The target is a DUF6504 domain-containing protein from Chloroflexota, and the sequence used here may represent only one domain of it. The site consists mostly of strand residues, together with a short helical stretch and part of a loop, and the binder is an antibody Fv. Every structure and outcome described here is a computational prediction rather than a measurement.

Target sequence: MTRLLQPAERITVDLEDGAPVRFVWRGRDHRVLYLVNRWRADAEWWRVRQWREHYKLITDSGLLLVIYYDLSREAWYVQQVYD

Starting Fv: VH: EVQLVESGGGLVQPGGSLRLSCAASGYDFSRYGLHWVRQAPGKGLEWVGYNVAKIGYINYNEKFKGRFTISSDKSKNTAYLQMNSLRAEDTAVYYCSRSSQGSHFKYWGQGTLVTVSS VL: DIQMTQSPSSLSASVGDRVTITCRASQAIDNFLAWYQQKPGKAPKLLIYSASWLQTGVPSRFSGSGSGTDFTLTISSLQPEDFATYYCQETESTPTTFGQGTKVEIK

Heavy- and light-chain residues carry the prefixes H: and L:, target residues carry none, and numbering is sequential along each chain. Initially, H:G33, H:H35, H:S99 and H:S103 hydrogen-bond to E74, CDR-H2 covers R49, W51, L71 and S72, and the light chain meets R10 and the strands around T12 and V24. Each candidate is built from and compared with the running best, beginning with this design.

The first candidate, L:F32L in CDR-L1, ranks worse and is discarded. Leucine still rests against R10, but the L:E92 salt bridge to R10 and the backbone pairing of H:S103 with E74 disappear. The flat aromatic ring may be better at holding the arginine in position.

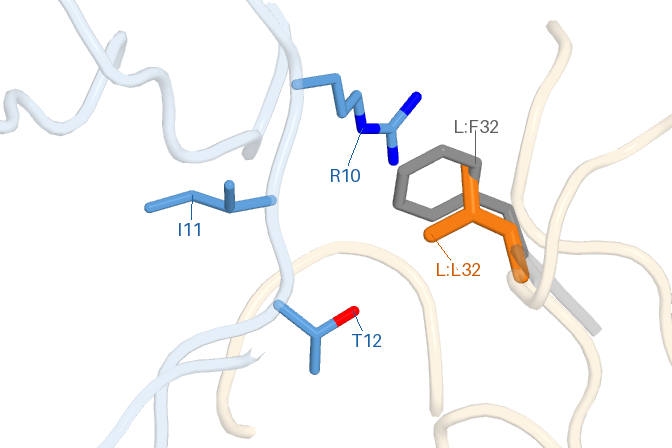
L:F32L is shown with R10, I11 and T12, with the old side chain in gray, the new one in orange and target residues in blue. Here and below, any dashes link polar atoms that lie close in one sampled model; the text counts only contacts that most of the models share.

H:S103R, in CDR-H3, is predicted to stabilize the complex and is carried forward. Whereas serine bonds to the E74 backbone, arginine forms a salt bridge with E74, lies against it and R73, and hydrogen-bonds to the S72 backbone. H:Q101 also gains packing against T12, V13 and W76. The longer reach and positive charge plausibly suit the surroundings of this glutamate.

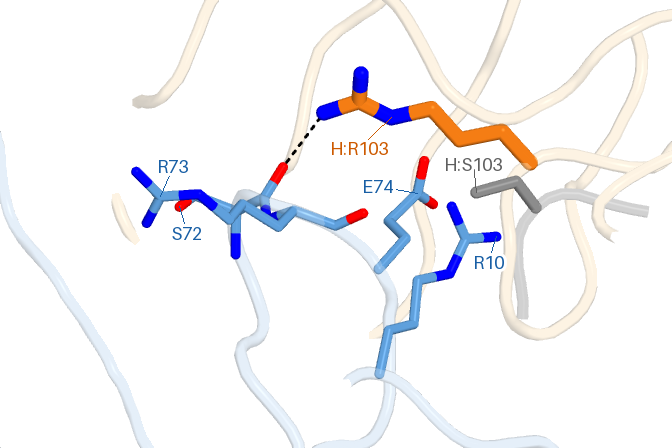
H:S103R is shown with R10, S72, R73 and E74.

Combining H:Y57W in CDR-H2 with H:G102I in CDR-H3 gives a large predicted loss, and both are rejected. Beforehand, the tyrosine contacts S72 and the glycine pairs with E74 backbone to backbone; afterwards, the binder cannot be placed reliably. A branched side chain may distort the loop at the glycine, although the bulkier tryptophan could also be responsible.

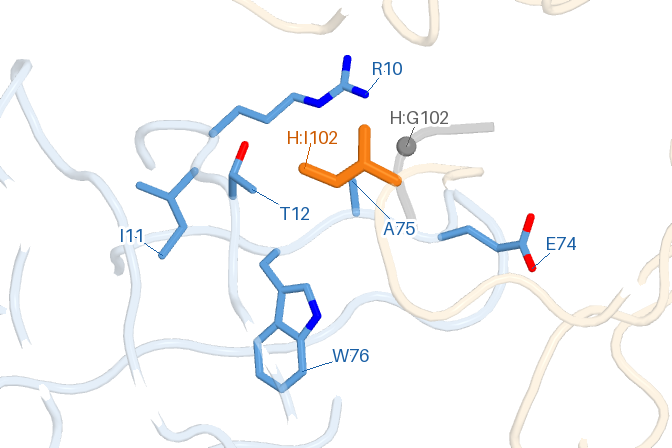
H:G102I is shown with R10 to T12 and E74 to W76.

The pairing of H:Y50L in CDR-H2 with the reversion H:R103S ranks worse and is dropped. Tyrosine bonds to the S72 backbone and lies against E74, which leucine only grazes. Serine hydrogen-bonds to E74 but lacks the salt bridge and packing of arginine. Undoing the earlier gain probably contributes, but the two effects cannot be separated.

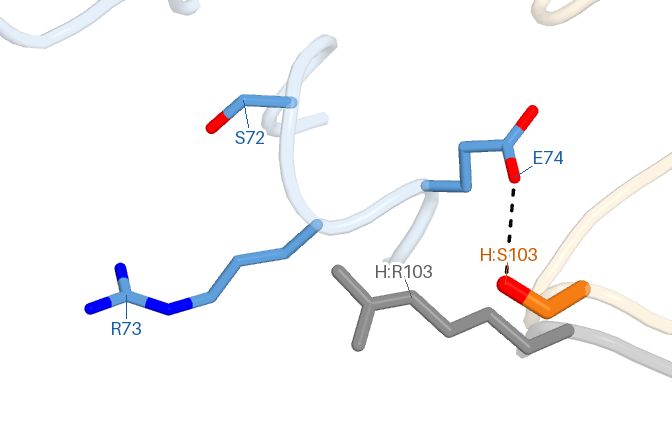
H:R103S appears beside S72, R73 and E74.

H:Y50P and H:I55V, both in CDR-H2, are together predicted to destabilize the complex, so neither is kept. Valine preserves the packing of isoleucine against R49, W51, L71 and S72, while proline gives up the tyrosine's contacts with S72 and E74. Proline may also strain the backbone, though neither substitution is tested alone.

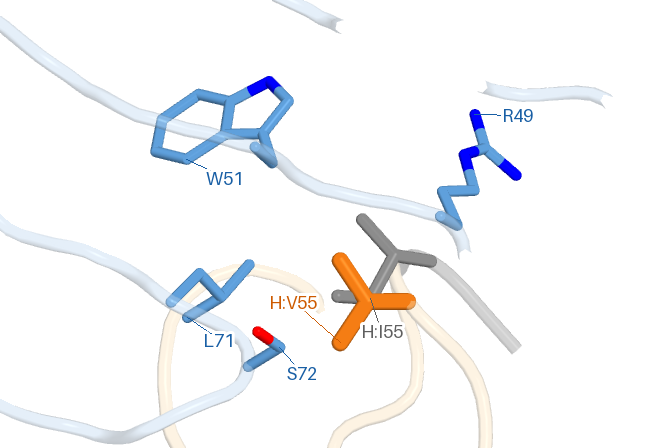
H:I55V is shown among R49, W51, L71 and S72.

H:I55T ranks better and enters the running best. Threonine leaves W51 but stays against R49 and L71, adding a hydrogen bond to S72 and a backbone pairing with R49. Nearby, H:Y57 now reaches R73. A small side chain bearing both a methyl and a hydroxyl appears to match this partly polar patch.

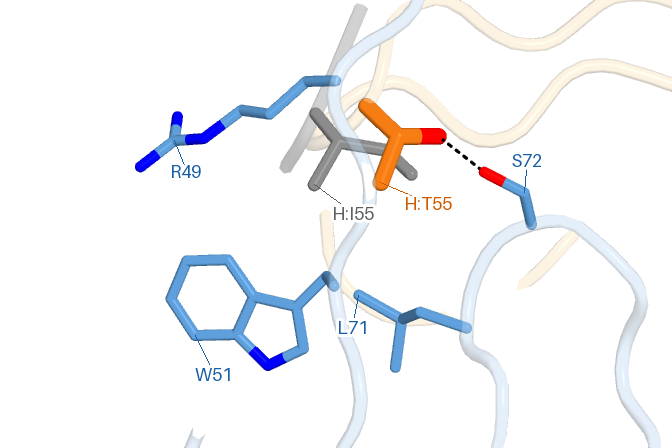
H:I55T is shown among R49, W51, L71 and S72.

In CDR-L3, L:T94E leaves the ranking essentially unchanged and is not adopted. Threonine has no persistent target contact, and glutamate only brushes R73, so the complementary charges form no salt bridge.

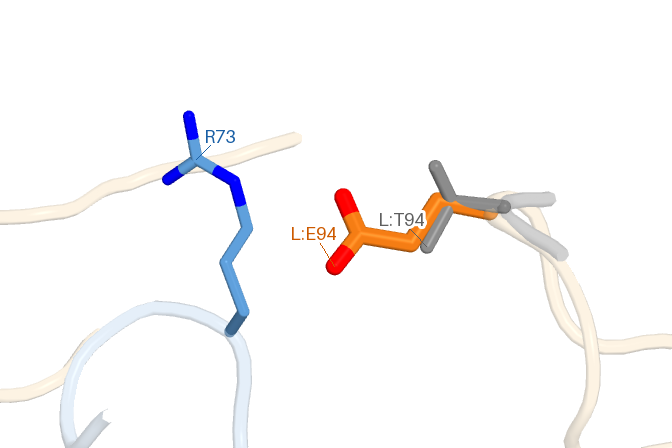
L:T94E appears beside R73.

The reversion H:T55I, combined with L:W53F in CDR-L2, brings a predicted loss and is set aside. Isoleucine regains W51 but forfeits the hydrogen bonds of threonine. Tryptophan spans T12, V13, D14, R22 and V24, whereas the smaller phenylalanine covers only T12 and V24. Both changes plausibly contribute.

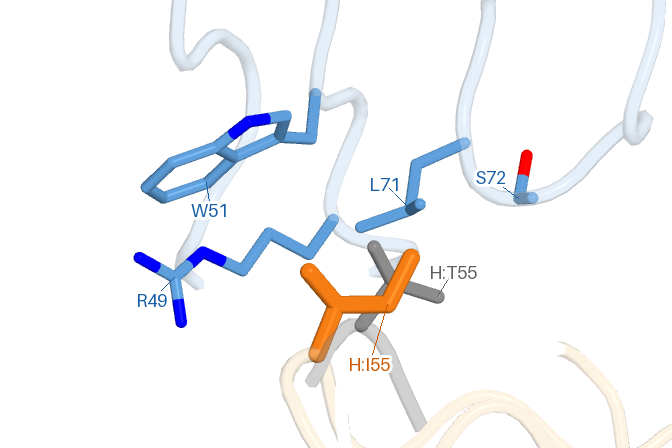
H:T55I is shown with R49, W51, L71 and S72.

A candidate carrying H:Y50N and the CDR-L1 substitution L:N31A ranks about level, leaving the running best in place. Asparagine loses the bond to S72 and scarcely meets E74, and alanine cannot keep the hydrogen bond to T12. New contacts may compensate, since H:V52 settles against E74 and L:S50 bonds to T12. Neither original side chain appears indispensable.

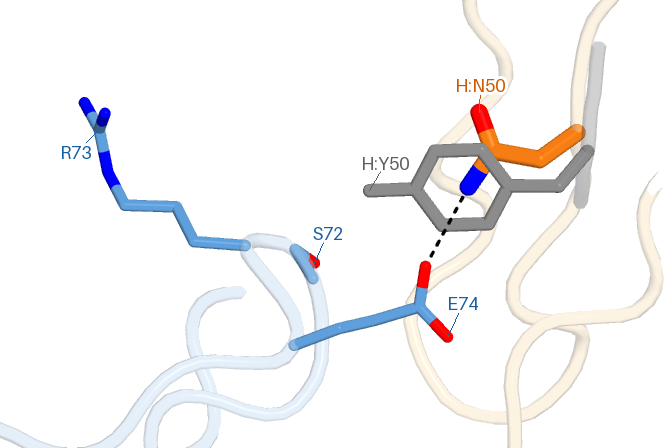
H:Y50N appears beside S72, R73 and E74.

L:T91R, in CDR-L3, is predicted to be neutral and is not retained. Both residues hydrogen-bond to R10 through their backbone, which probably explains the tolerance of such different side chains.

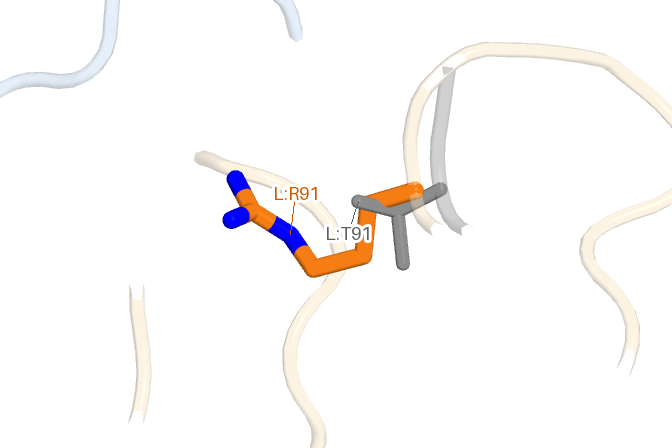
L:T91R is shown with no target residue near enough to draw.

Introducing H:R31L in CDR-H1 with L:E92Y in CDR-L3 yields a predicted gain, and both are carried forward. Arginine forms a salt bridge with E53 but sits near the similarly charged R40; leucine exchanges both for nonpolar contact with W51. Tyrosine keeps the backbone hydrogen bond that glutamate makes to R10, and H:Q101 gains a backbone bond to W76. Relief of repulsion is one possible cause, but the gain belongs to the pair.

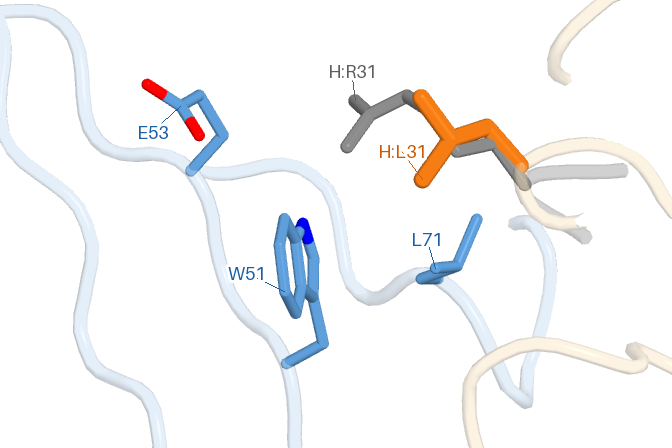
H:R31L is shown with W51, E53 and L71.

With H:Y50E and H:K54Y in CDR-H2, the next candidate ranks far worse and is rejected. The original tyrosine contacts S72 and E74, and the lysine lies across W51 and L71, close to R49. No dependable arrangement emerges for the variant. Glutamate may repel E74, or the new ring may crowd its neighbours, but both explanations are conjecture.

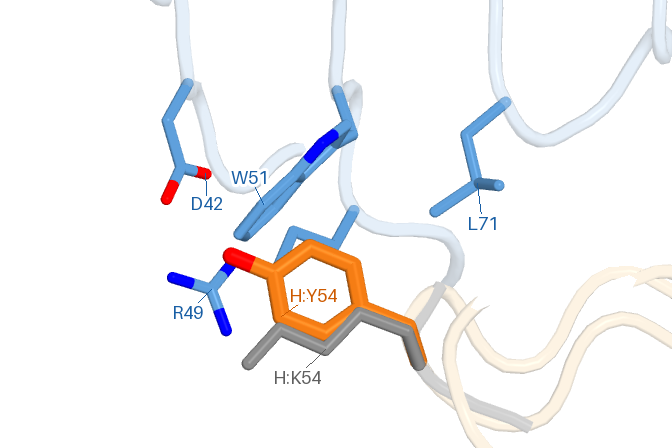
H:K54Y is overlaid on the earlier design's pose, with D42, R49, W51 and L71.

L:T94E together with the adjacent L:P95S is predicted to stabilize the complex, and the pair joins the running best. Unlike threonine, glutamate forms a salt bridge with R73, to which H:Y57 also gains a hydrogen bond. Neither proline nor serine makes lasting target contact. Because L:T94E alone is neutral in an earlier background, removing proline may free CDR-L3 to present the charge, although the intervening substitutions could also matter.

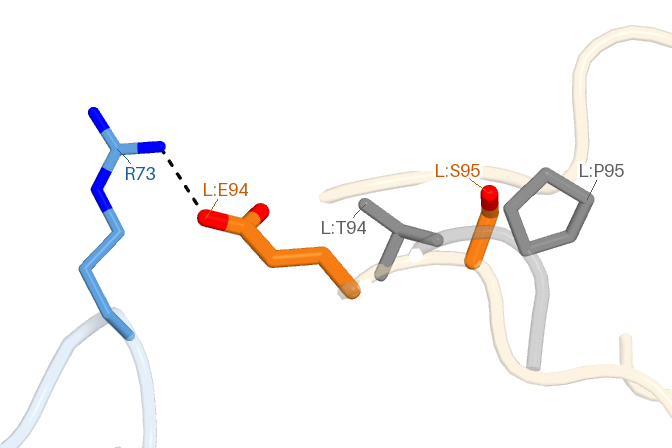
L:T94E and L:P95S appear with R73.

In CDR-L2, L:S50V produces a predicted loss, so serine stays. Valine remains against T12 but cannot hydrogen-bond to it. L:F32 also loses contact with T12, as does H:Q101 with L15 and W76. A small hydroxyl-bearing residue seems the better partner for this threonine.

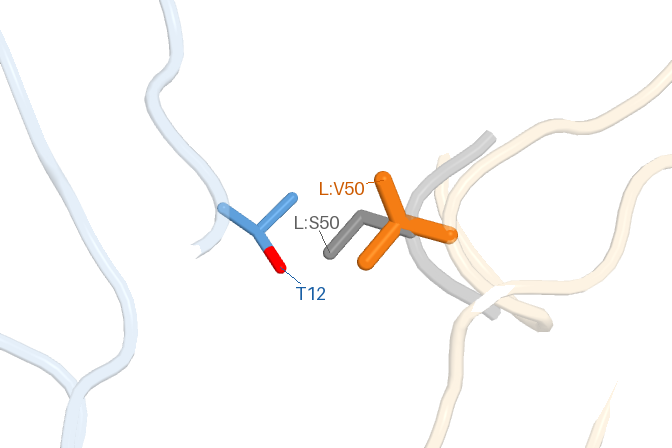
L:S50V appears beside T12.

H:R103H ranks worse and is discarded. In the running best, arginine lies against E74 and bonds to the R73 backbone, despite the nearby positive charge of R10. Histidine contacts and hydrogen-bonds to E74, but the bond to R73 goes, along with that between H:Q101 and W76. As with serine, shorter reach is a likely limitation.

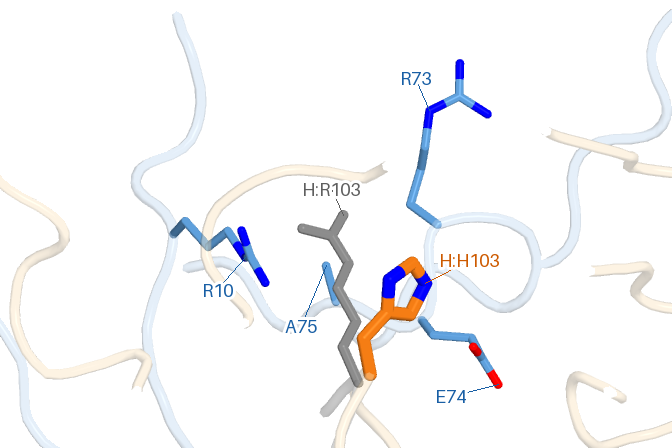
H:R103H is shown with R10, R73, E74 and A75.

H:L31G makes no appreciable difference to the ranking, and leucine is retained. Glycine loses the packing against W51 and only skims L71, while H:T55 recovers its backbone pairing with R49. This suggests that the leucine's contact with W51 is not central to the earlier paired gain.

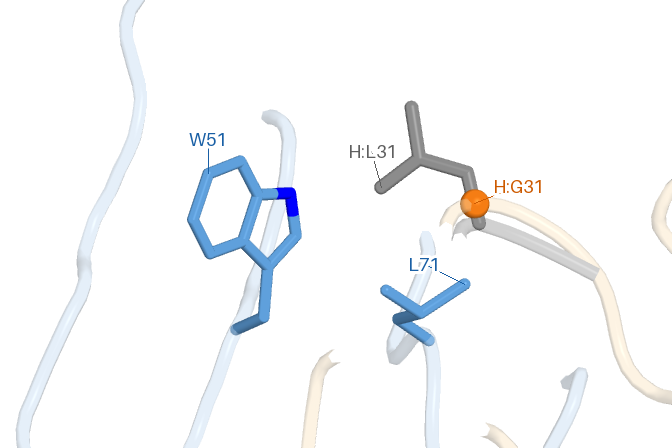
H:L31G is shown with W51 and L71.

For H:Y32F in CDR-H1, neither gain nor loss is predicted, and the running best stands. Both rings make only glancing contact with L71 and E74, so the hydroxyl appears to contribute little.

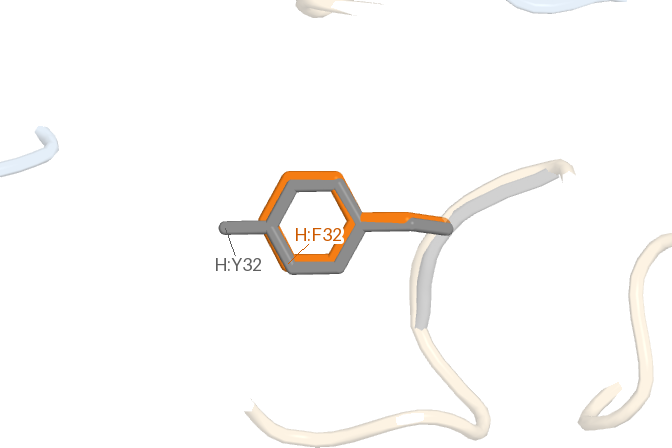
H:Y32F is shown without target residues, none being close enough to draw.

The best design overall is the candidate that introduces L:T94E and L:P95S on top of H:S103R, H:I55T, H:R31L and L:E92Y. It ranks far better than the starting Fv, and its interface is predicted with confidence.

Final Fv: VH: EVQLVESGGGLVQPGGSLRLSCAASGYDFSLYGLHWVRQAPGKGLEWVGYNVAKTGYINYNEKFKGRFTISSDKSKNTAYLQMNSLRAEDTAVYYCSRSSQGRHFKYWGQGTLVTVSS VL: DIQMTQSPSSLSASVGDRVTITCRASQAIDNFLAWYQQKPGKAPKLLIYSASWLQTGVPSRFSGSGSGTDFTLTISSLQPEDFATYYCQETYSESTTFGQGTKVEIK

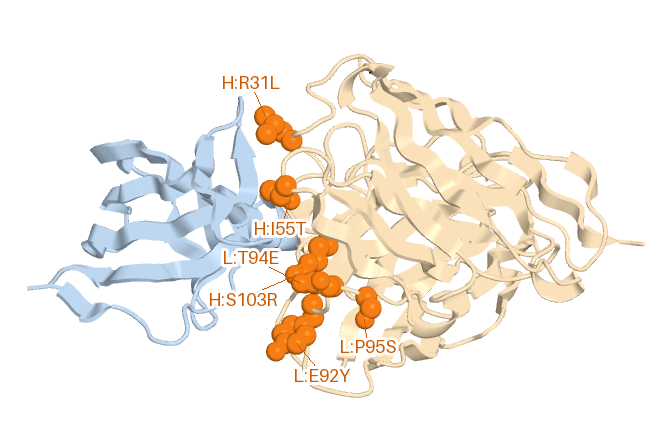
The whole final complex is shown with the target in pale blue, the binder in pale orange and side chains that differ from the start as orange spheres.

Taken together, the predictions favor a binder that surrounds S72, R73 and E74 with polar partners. H:G33, H:H35 and H:S99 hydrogen-bond to E74 in both the starting and final models, although none is varied. The clearest preferences are for the long, positively charged H:R103 over serine or histidine, and for the small, hydroxyl-bearing H:T55 over isoleucine. An acidic partner for R73, L:E94, is favored when accompanied by L:S95. Along the strands, the models favor a hydrogen bond from L:S50 to T12, the aromatic L:F32 against R10 and, less certainly, the broad ring of L:W53. H:L31 and L:Y92 are favored as a pair, but H:L31, H:Y32 and L:T91 each tolerate a replacement.

The predictions disfavor removing the hydroxyl of L:S50 or the ring of L:F32, and shortening H:R103. Leucine, proline or glutamate in place of H:Y50 also warrants caution, though each is tested only in a pair and a pair containing asparagine is tolerated. The combinations most to be avoided are added bulk at both H:Y57 and H:G102, and an acid at H:Y50, beside E74, together with a tyrosine at H:K54.